# Fitting a nanobody to an acidic helix and an exposed strand

How do you bind a surface that mixes charges, exposed backbone and hydrophobic patches? Any polar group that a binder covers gives up water and needs a new partner. That was the problem at this site on a thioredoxin family protein from Neptunomonas japonica, where a glutamate-bearing helix lay near a strand carrying valine and arginine.

Our target was: MKSYKALFELGDNFHTYVGRGTPQERQAVAKISALLEVPQTLPQATLDALSEVTERYYLLVAGEMWCPDCQINITALNKMCELQPKIQMAVISKGRAEDEIMESLGLDKILIPVVAILDRSFQVVGRFVEKPVSVSNPEERIQQAYSEGEYLSETLCEVLEQIK

Our starting nanobody was: QVQLQESGGGLVQAGGSLRLSCAASGSIDDLNMLTWYRQAPGKQREWVATMYRGGMTVYASSVEGRFTLSRDNAKNTVYLQMNSLKPEDTAVYYCNLNRGIRDYWGQGTQVTVSS

Predicted complex (target, then binder):
């Protein structure tokens, strides 16, 4: 059974992960990437909190390009890593996560994306499962807004709030 | 092993207030998230509110403006202040504490809001 460190080292960087997708899947990611460049998408308070991270963290992400939640949330987390290089990300497949980390993350199933938040010693300090908690209720207006990228900052905040 | 105990539920008239407590058997200084859920009979469990480790709070649209989270680290307790209660708020309320890789659940406290 592989350690979190070994799994992180085997995982894809974001560019390789995106490159595995179909043209349509890559375009869905590109739309989210474009939204993350709009100034209002990430509030200044979020950017300030991100700048205050001083220690090394790793995000071991389970994800697949066919998953719309992955298209949204892994892209947002990649932007987080671009803005704060102390935070680094690697992506493994859903099947690898089921085999290697599902039980150690305390999950009875993998609902992608799943993120193990790891400190500099590759010890788990938190997790992110599927989508931000603020969009978990099934209200149609919220789910539509989420699918359109209106909750991107919430993804960063949920991860940041577990490492502050 | 952390144990959680909810308290503060009860019967209240519409428009009234209750304060729920989620007391942990150990320190909550290093929690990742503490979340309140509720479940009415015959319905699926519904997210109500979350407090993150860093202090940020988020609320479901149905309770925003009426419910407020707070914490007392010295007592290892998180509170949910519920104001302007409506019959639709009637449910068993559960707290969930996430710390590292573990979720801990309380057994729930009943809130009943009569019209």
């Amino acid at each position: 059974m592989k350690s979190y460190k070994a799994l992180f080292e085997l995982g894809d960087n974001f560019h390789t992960y995106v490159g595995r997708g179909t043209p349509q899947e890559r375009q869905a990611v590109a739309k989210i990437s474009a939204l993350l460049e709009v100034p209002q998408t990430l509030p200044q308070a979020t950017l300030d909190a991100l700048s205050e991270v001083t220690e090394r963290y790793y995000l071991l992400v389970a994800g697949e390009m066919w998953c719309p939640d992955c298209q949204i949330n892994i892209t947002a987390l990649n932007k987080m890593c671009e803005l704060q290089p102390k935070i680094q990300m690697a992506v493994i497949s859903k099947g690898r996560a089921e085999d290697e980390i599902m039980e150690s993350l305390g999950l009875d199933k993998i609902l992608i994306p799943v993120v193990a938040i790891l400190d500099r010693s590759f010890q788990v300090v938190g997790r992110f499962v599927e989508k931000p908690v603020s969009v978990s209720n099934p209200e149609e207006r919220i789910q539509q807004a989420y699918s359109e990228g209106e909750y991107l900052s919430e993804t960063l905040c949920e991860v940041l709030e577990q490492i502050k | 092993q952390v144990q959680l105990q909810e308290s503060g539920g009860g019967l209240v008239q519409a428009g009234g207030s209750l304060r729920l407590s989620c007391a942990a058997s150990g320190s909550i200084d290093d929690l990742n998230m503490l979340t309140w859920y509720r479940q009415a009979p015959g319905k699926q469990r519904e997210w109500v509110a979350t407090m993150y480790r860093g202090g940020m709070t988020v609320y479901a649209s149905s309770v925003e403006g009426r419910f407020t989270l707070s914490r007392d680290n010295a007592k290892n307790t998180v509170y949910l202040q519920m104001n302007s209660l409506k019959p639709e708020d009637t449910a068993v309320y559960y707290c969930n504490l996430n710390r590292g890789i573990r979720d801990y659940w309380g057994q729930g406290t009943q809130v009943t809001v009569s019209s």

Nothing was measured in a laboratory: all structures and outcomes were computed predictions. Numbering runs sequentially along each chain, rather than by an antibody scheme. Each design was built on the best so far, which I'll call the working design.

## 1. V58A

Let's begin in the binder's second binding loop, CDR2, where Val58 only grazed the target's Val133. Its replacement with alanine was predicted to be very harmful. No reliable bound pose emerged. So light a contact hardly explained the loss, though valine may have supported the binder's own structure.

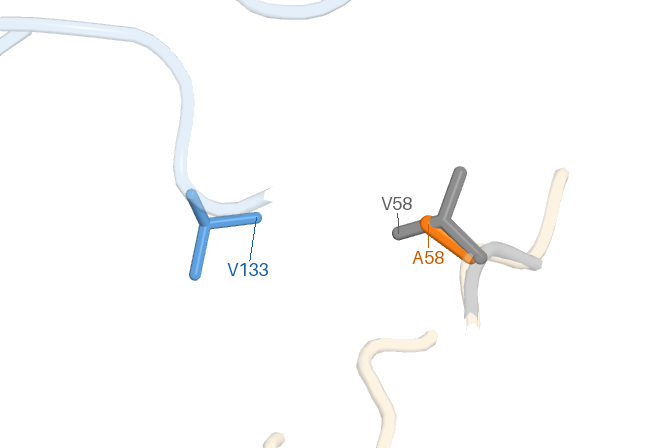
V58A is overlaid on the earlier pose near target Val133, with the old side chain gray, the new one orange and the target's residues blue. In every panel, a dashed line is a polar contact in that particular model; a bond that most other predictions lack is treated as absent in the text.

## 2. R53F

Arg53, also in CDR2, rested against the target's Gln162 and hydrogen-bonded to its backbone. With phenylalanine there, the design came out far behind in the prediction. The binder could not be placed with confidence, perhaps because a phenyl ring offered neither a hydrogen-bond donor nor a positive charge to this acidic region.

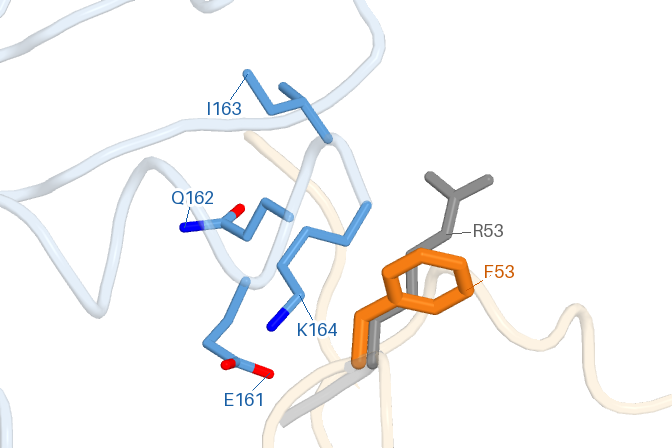
R53F is overlaid on the earlier pose beside target Glu161, Gln162, Ile163 and Lys164.

## 3. N98R and G100D

Now to CDR3, where Asn98 brushed the target's Arg127 and Gln162, and Gly100 skimmed its Val125 and Gly126. Changing them to arginine and aspartate was predicted to be harmful.

Arg98 pressed against the likewise positive target Arg127, Asp100 found no lasting partner, and binder Asn32 lost its hydrogen bond to target Gln162. Charge repulsion was a plausible cause, but neither replacement was tested alone.

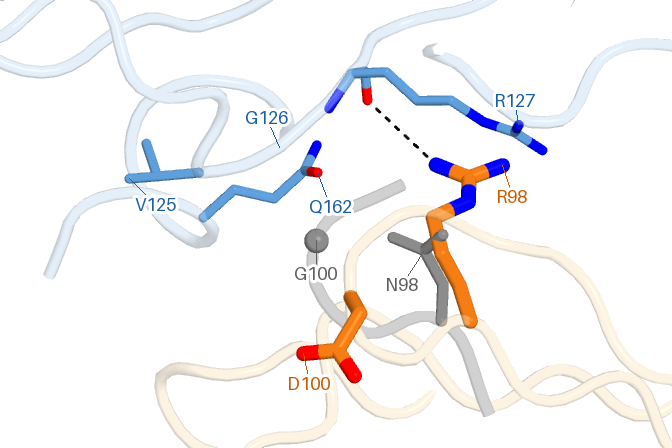
N98R and G100D appear with target Val125, Gly126, Arg127 and Gln162.

## 4. N98Q

Here the binder's Asn98, just within reach of target Arg127 and Gln162, became glutamine. This came out ahead in the prediction and became the working design.

Gln98 hydrogen-bonded to target Gln162, and the binder's framework residue Gln44 settled against target Pro138. Glutamine carries the same amide as asparagine on a chain one carbon longer, which probably let it reach a partner without bringing a charge near Arg127.

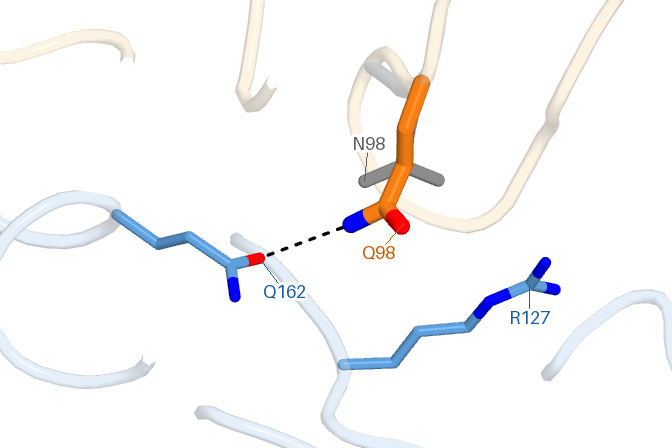
N98Q is shown with target Arg127 and Gln162.

## 5. D29A

Asp29, in the binder's CDR1, had no persistent contact with the target. Alanine there was predicted to be harmless, but brought no gain and was not kept. Ala29 made no lasting contact either, suggesting that this side chain mattered little. The contact between binder Gln44 and target Pro138 disappeared without evident cost.

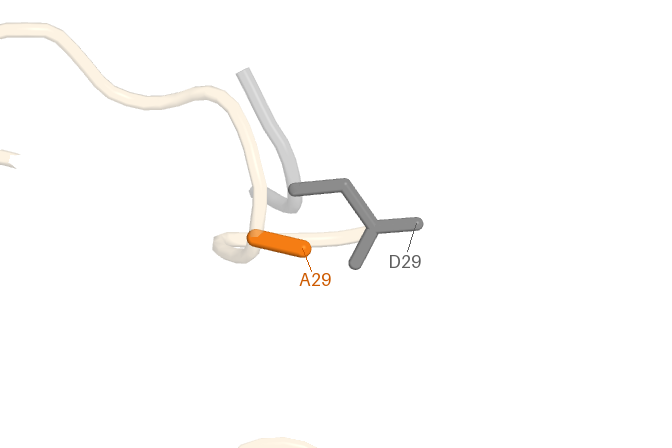
D29A is shown with no target residue near enough to draw.

## 6. Y52G and D103L

Tyr52 in CDR2 lay against the target's Glu158 and Glu161, hydrogen-bonding to Glu158, while Asp103 in CDR3 formed a salt bridge with target Arg127. With glycine and leucine in their places, the design came out far behind in the prediction.

No trustworthy pose remained. Glycine removed the ring facing the helix and leucine removed the charge facing the strand, so either or both could have been responsible.

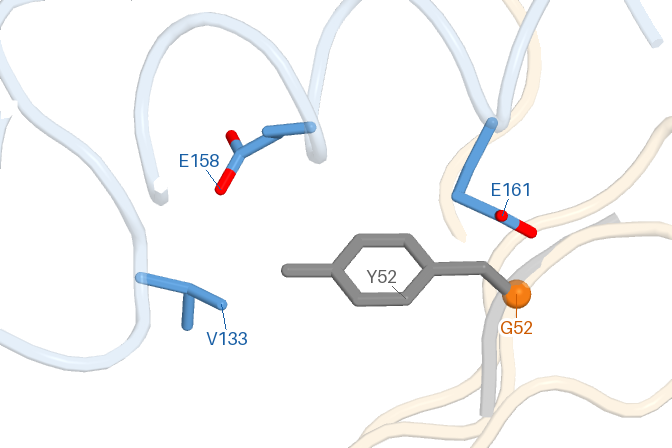
Y52G is overlaid on the earlier pose with target Val133, Glu158 and Glu161.

## 7. L31I and M56P

Leu31 in CDR1 had no regular target partner, while Met56 in CDR2 leaned on target Glu161. Their replacement with isoleucine and proline was predicted to be harmful.

Ile31 remained unengaged, and Pro56 scarcely reached Glu161. Binder Asn32 lost its bond to target Gln162, binder Thr50 left target Val133, and the backbone of binder Trp47 switched its hydrogen bond from target Asn137 to Ser136. Proline's constrained backbone may have distorted CDR2, although a contribution from isoleucine could not be excluded.

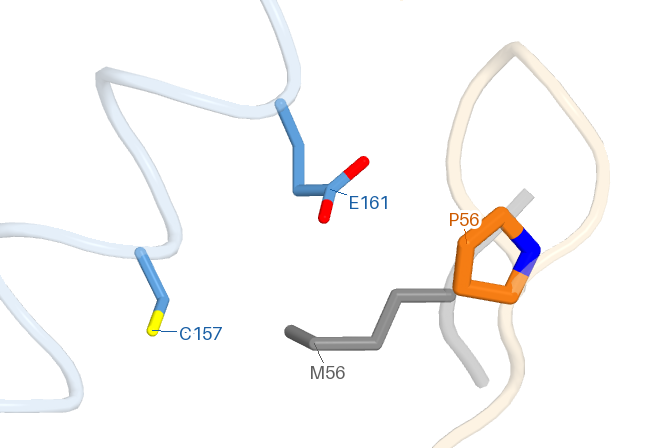
M56P appears beside target Cys157 and Glu161.

## 8. Q98W and G100Q

Back in CDR3, Gln98 hydrogen-bonded to target Gln162, and Gly100 lightly touched the target strand from Val125 to Arg127. Tryptophan and glutamine at these positions were predicted to be very harmful.

Trp98 lay against target Arg127 without bonding to Gln162, and Gln100 held no stable contact. Binder Asn32 also lost its bond to Gln162, and binder Met33 left target Glu158. Depriving Gln162 of polar partners may have been costly, though the two replacements' effects could not be separated.

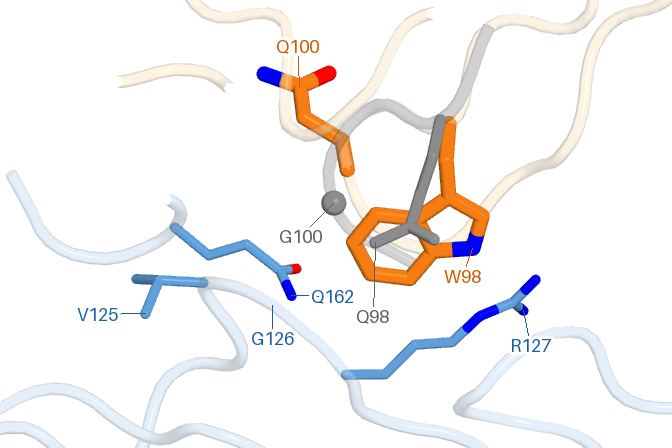
Q98W and G100Q are drawn with target Val125, Gly126, Arg127 and Gln162.

## 9. Y52K

Binder Tyr52 lay across target Glu158 and Glu161, with a hydrogen bond to the former. What would lysine do there? It came out far behind in the prediction, with no dependable pose. An opposite charge was apparently no substitute for a broad, rigid ring with a hydroxyl at its tip.

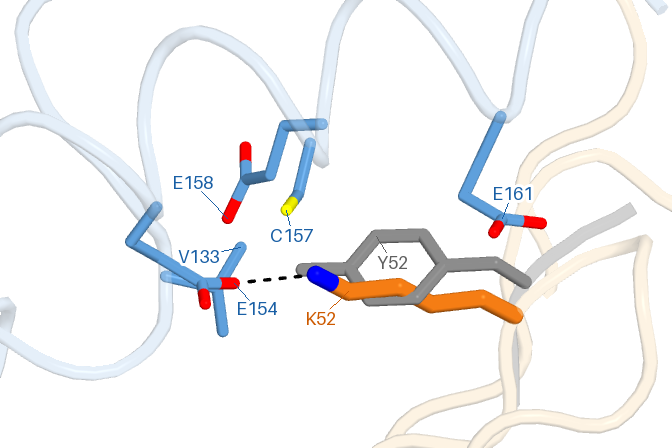
Y52K is shown with target Val133, Glu154, Cys157, Glu158 and Glu161.

## 10. Y52S

The same binder tyrosine, with its ring on those glutamates and its hydroxyl bonded to target Glu158, next became serine. This was predicted to be very harmful, and the binder's placement was again uncertain. Serine kept a hydroxyl, but was probably too short to deliver it or to fill the ring's space.

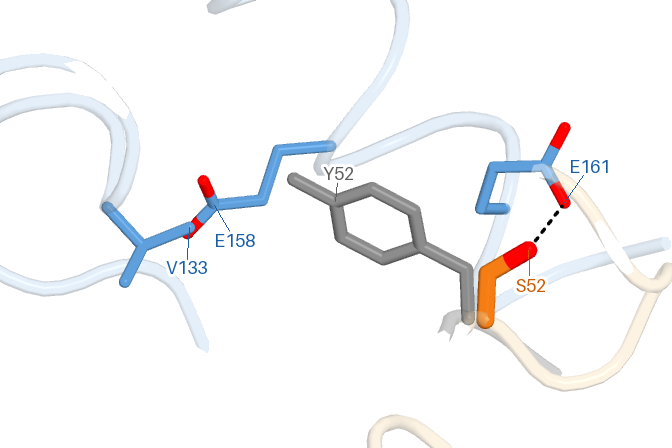
Y52S appears with target Val133, Glu158 and Glu161.

## 11. N32L

Asn32 in CDR1 bridged the target's strand and helix, hydrogen-bonding to the Val125 backbone and to Gln162. Its replacement with leucine came out behind in the prediction.

Leu32 still touched Gln162 but made neither bond. Binder Arg53 shifted its hydrogen bond from the backbone of target Gln162 to that of Ile163, and binder Met56 left target Glu161. Leucine roughly matches asparagine in shape, so the missing amide was the likely problem.

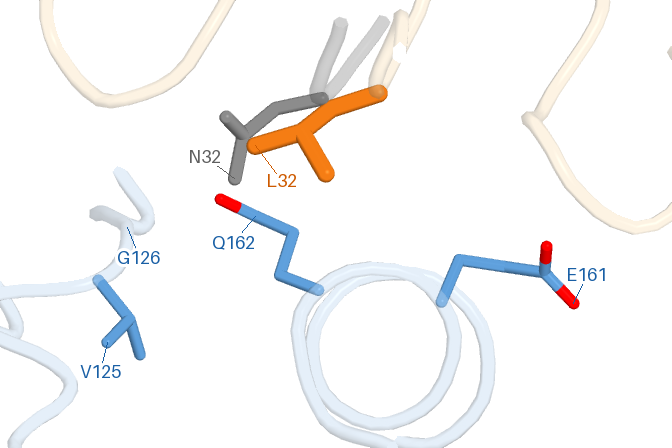
N32L is drawn with target Val125, Gly126, Glu161 and Gln162.

## 12. N32Q and Y52F

This design lengthened binder Asn32, the partner of target Val125 and Gln162, and removed the hydroxyl through which binder Tyr52 bonded to target Glu158. The pair was predicted to be harmful.

Gln32 kept the bond to the Val125 backbone but lost Gln162. Phe52 lay against target Val133, Glu158 and Glu161 without hydrogen bonding. A pose survived here, unlike with the other replacements of Tyr52, suggesting that the ring helped seat the binder. Either lost bond could have explained the decline.

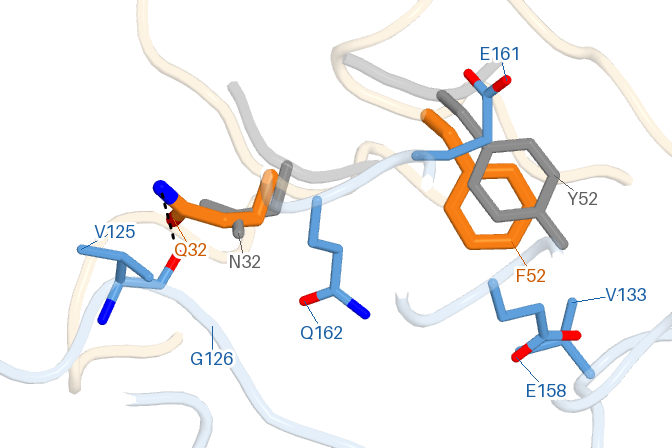
Y52F and N32Q appear with target Val125, Gly126, Val133, Glu158, Glu161 and Gln162.

## 13. G54S

Gly54 in CDR2 used its backbone to hydrogen-bond with the backbone and side chain of target Glu161. Serine there was predicted to be helpful, and it joined N98Q in the working design.

Ser54 gave up the backbone-to-backbone bond, but engaged Glu161 through both its backbone and its new hydroxyl. A small donor probably suited this spot because it could meet the glutamate without crowding it.

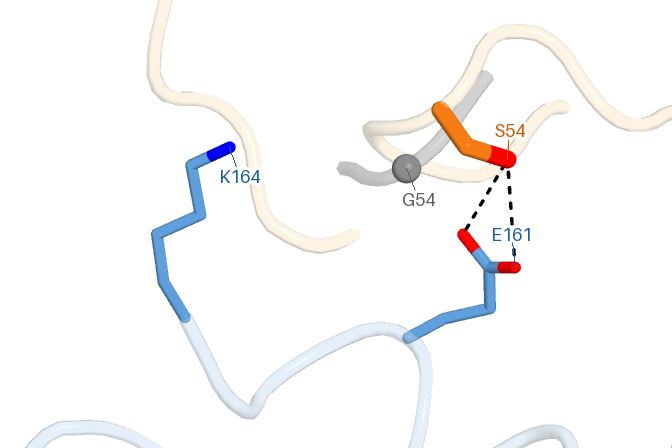
G54S is shown beside target Glu161 and Lys164.

## 14. M33N

Met33 in CDR1 rested on target Glu158. With asparagine in its place, the design came out behind in the prediction. Asn33 only brushed target Glu161, and binder Thr50 lost contact with target Val133, although binder Ser61 gained a bond to target Glu139. The shorter, polar side chain probably filled the space less well.

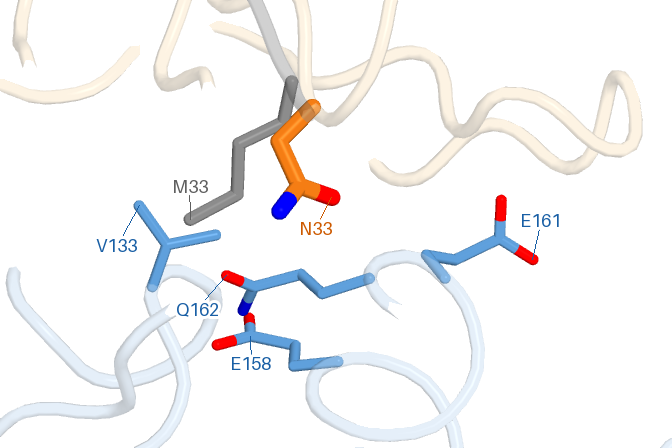
M33N appears with target Val133, Glu158, Glu161 and Gln162.

## 15. M56K

In the working design, binder Met56 now lay against target Cys157. Lysine there came out level in the prediction and was not carried forward. Lys56 touched target Cys157 and Glu161 but formed no salt bridge. Its long carbon chain seemingly stood in for methionine, with the charge adding little.

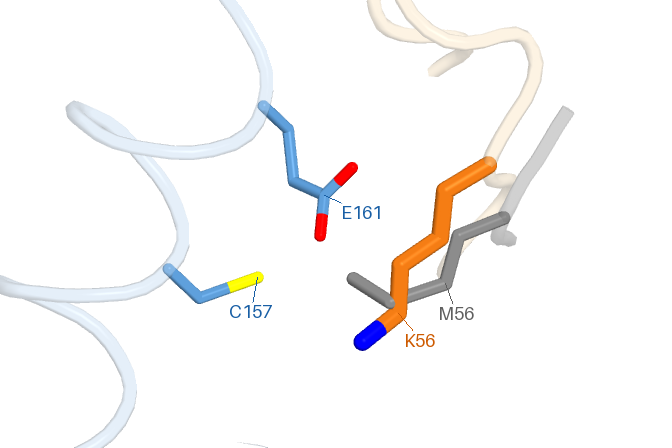
M56K is drawn with target Cys157 and Glu161.

## 16. G100R and I101V

In CDR3, Gly100 skimmed the target strand, while Ile101 nestled against target Leu105 and Val124 and hydrogen-bonded through its backbone to Arg127. Their replacement with arginine and valine was predicted to be helpful, and both entered the working design.

Arg100 lay against target Val125. Val101 kept the backbone bond and the Leu105 contact, exchanging Val124 for Gly126 and Arg127, while binder Met56 left target Cys157. A closer fit along the strand was the likely benefit, though neither replacement could be credited alone.

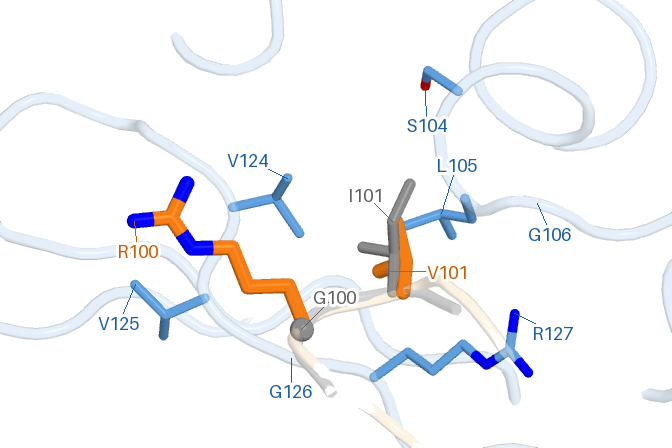
I101V and G100R appear with target Ser104, Leu105, Gly106 and Val124 through Arg127.

## What this target asked of a binder

The best design overall carried G54S, N98Q, G100R and I101V. It came out far ahead of the start in the prediction, with a confidently modelled interface.

Its sequence was: QVQLQESGGGLVQAGGSLRLSCAASGSIDDLNMLTWYRQAPGKQREWVATMYRSGMTVYASSVEGRFTLSRDNAKNTVYLQMNSLKPEDTAVYYCNLQRRVRDYWGQGTQVTVSS

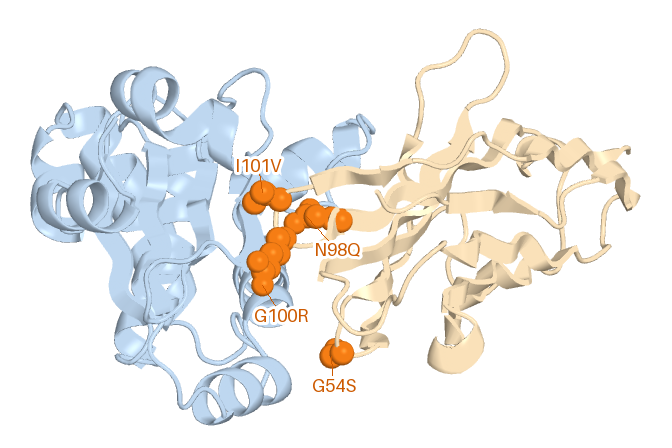
The whole final complex shows the target in pale blue, the binder in pale orange and the side chains changed from the start as orange spheres.

So what should you take away? Along the target's helix, the predictions favored neutral hydrogen-bonding side chains of suitable reach: the binder's aromatic Tyr52 at Glu158, its small Ser54 at Glu161, and its amides Asn32 and Gln98 at Gln162. Nearby on the binder, they favored keeping Met33, Arg53 and Val58, and accepted either methionine or lysine at position 56.

Along the target's strand, they favored the binder's long Arg100 paired with the compact, hydrophobic Val101. Binder Asp103 supplied a salt bridge to target Arg127, and binder Trp47 and Thr50 covered target Val133, though none of these three was tested alone.

The predictions argued against removing the ring at binder position 52 or leaving target Gln162 short of hydrogen-bond partners. Less certainly, since these came in paired replacements, they disfavored proline at binder position 56 and arginine or tryptophan at 98. Even beside the acidic helix, they rewarded shape and well-placed hydrogen bonds over simply adding a positive charge.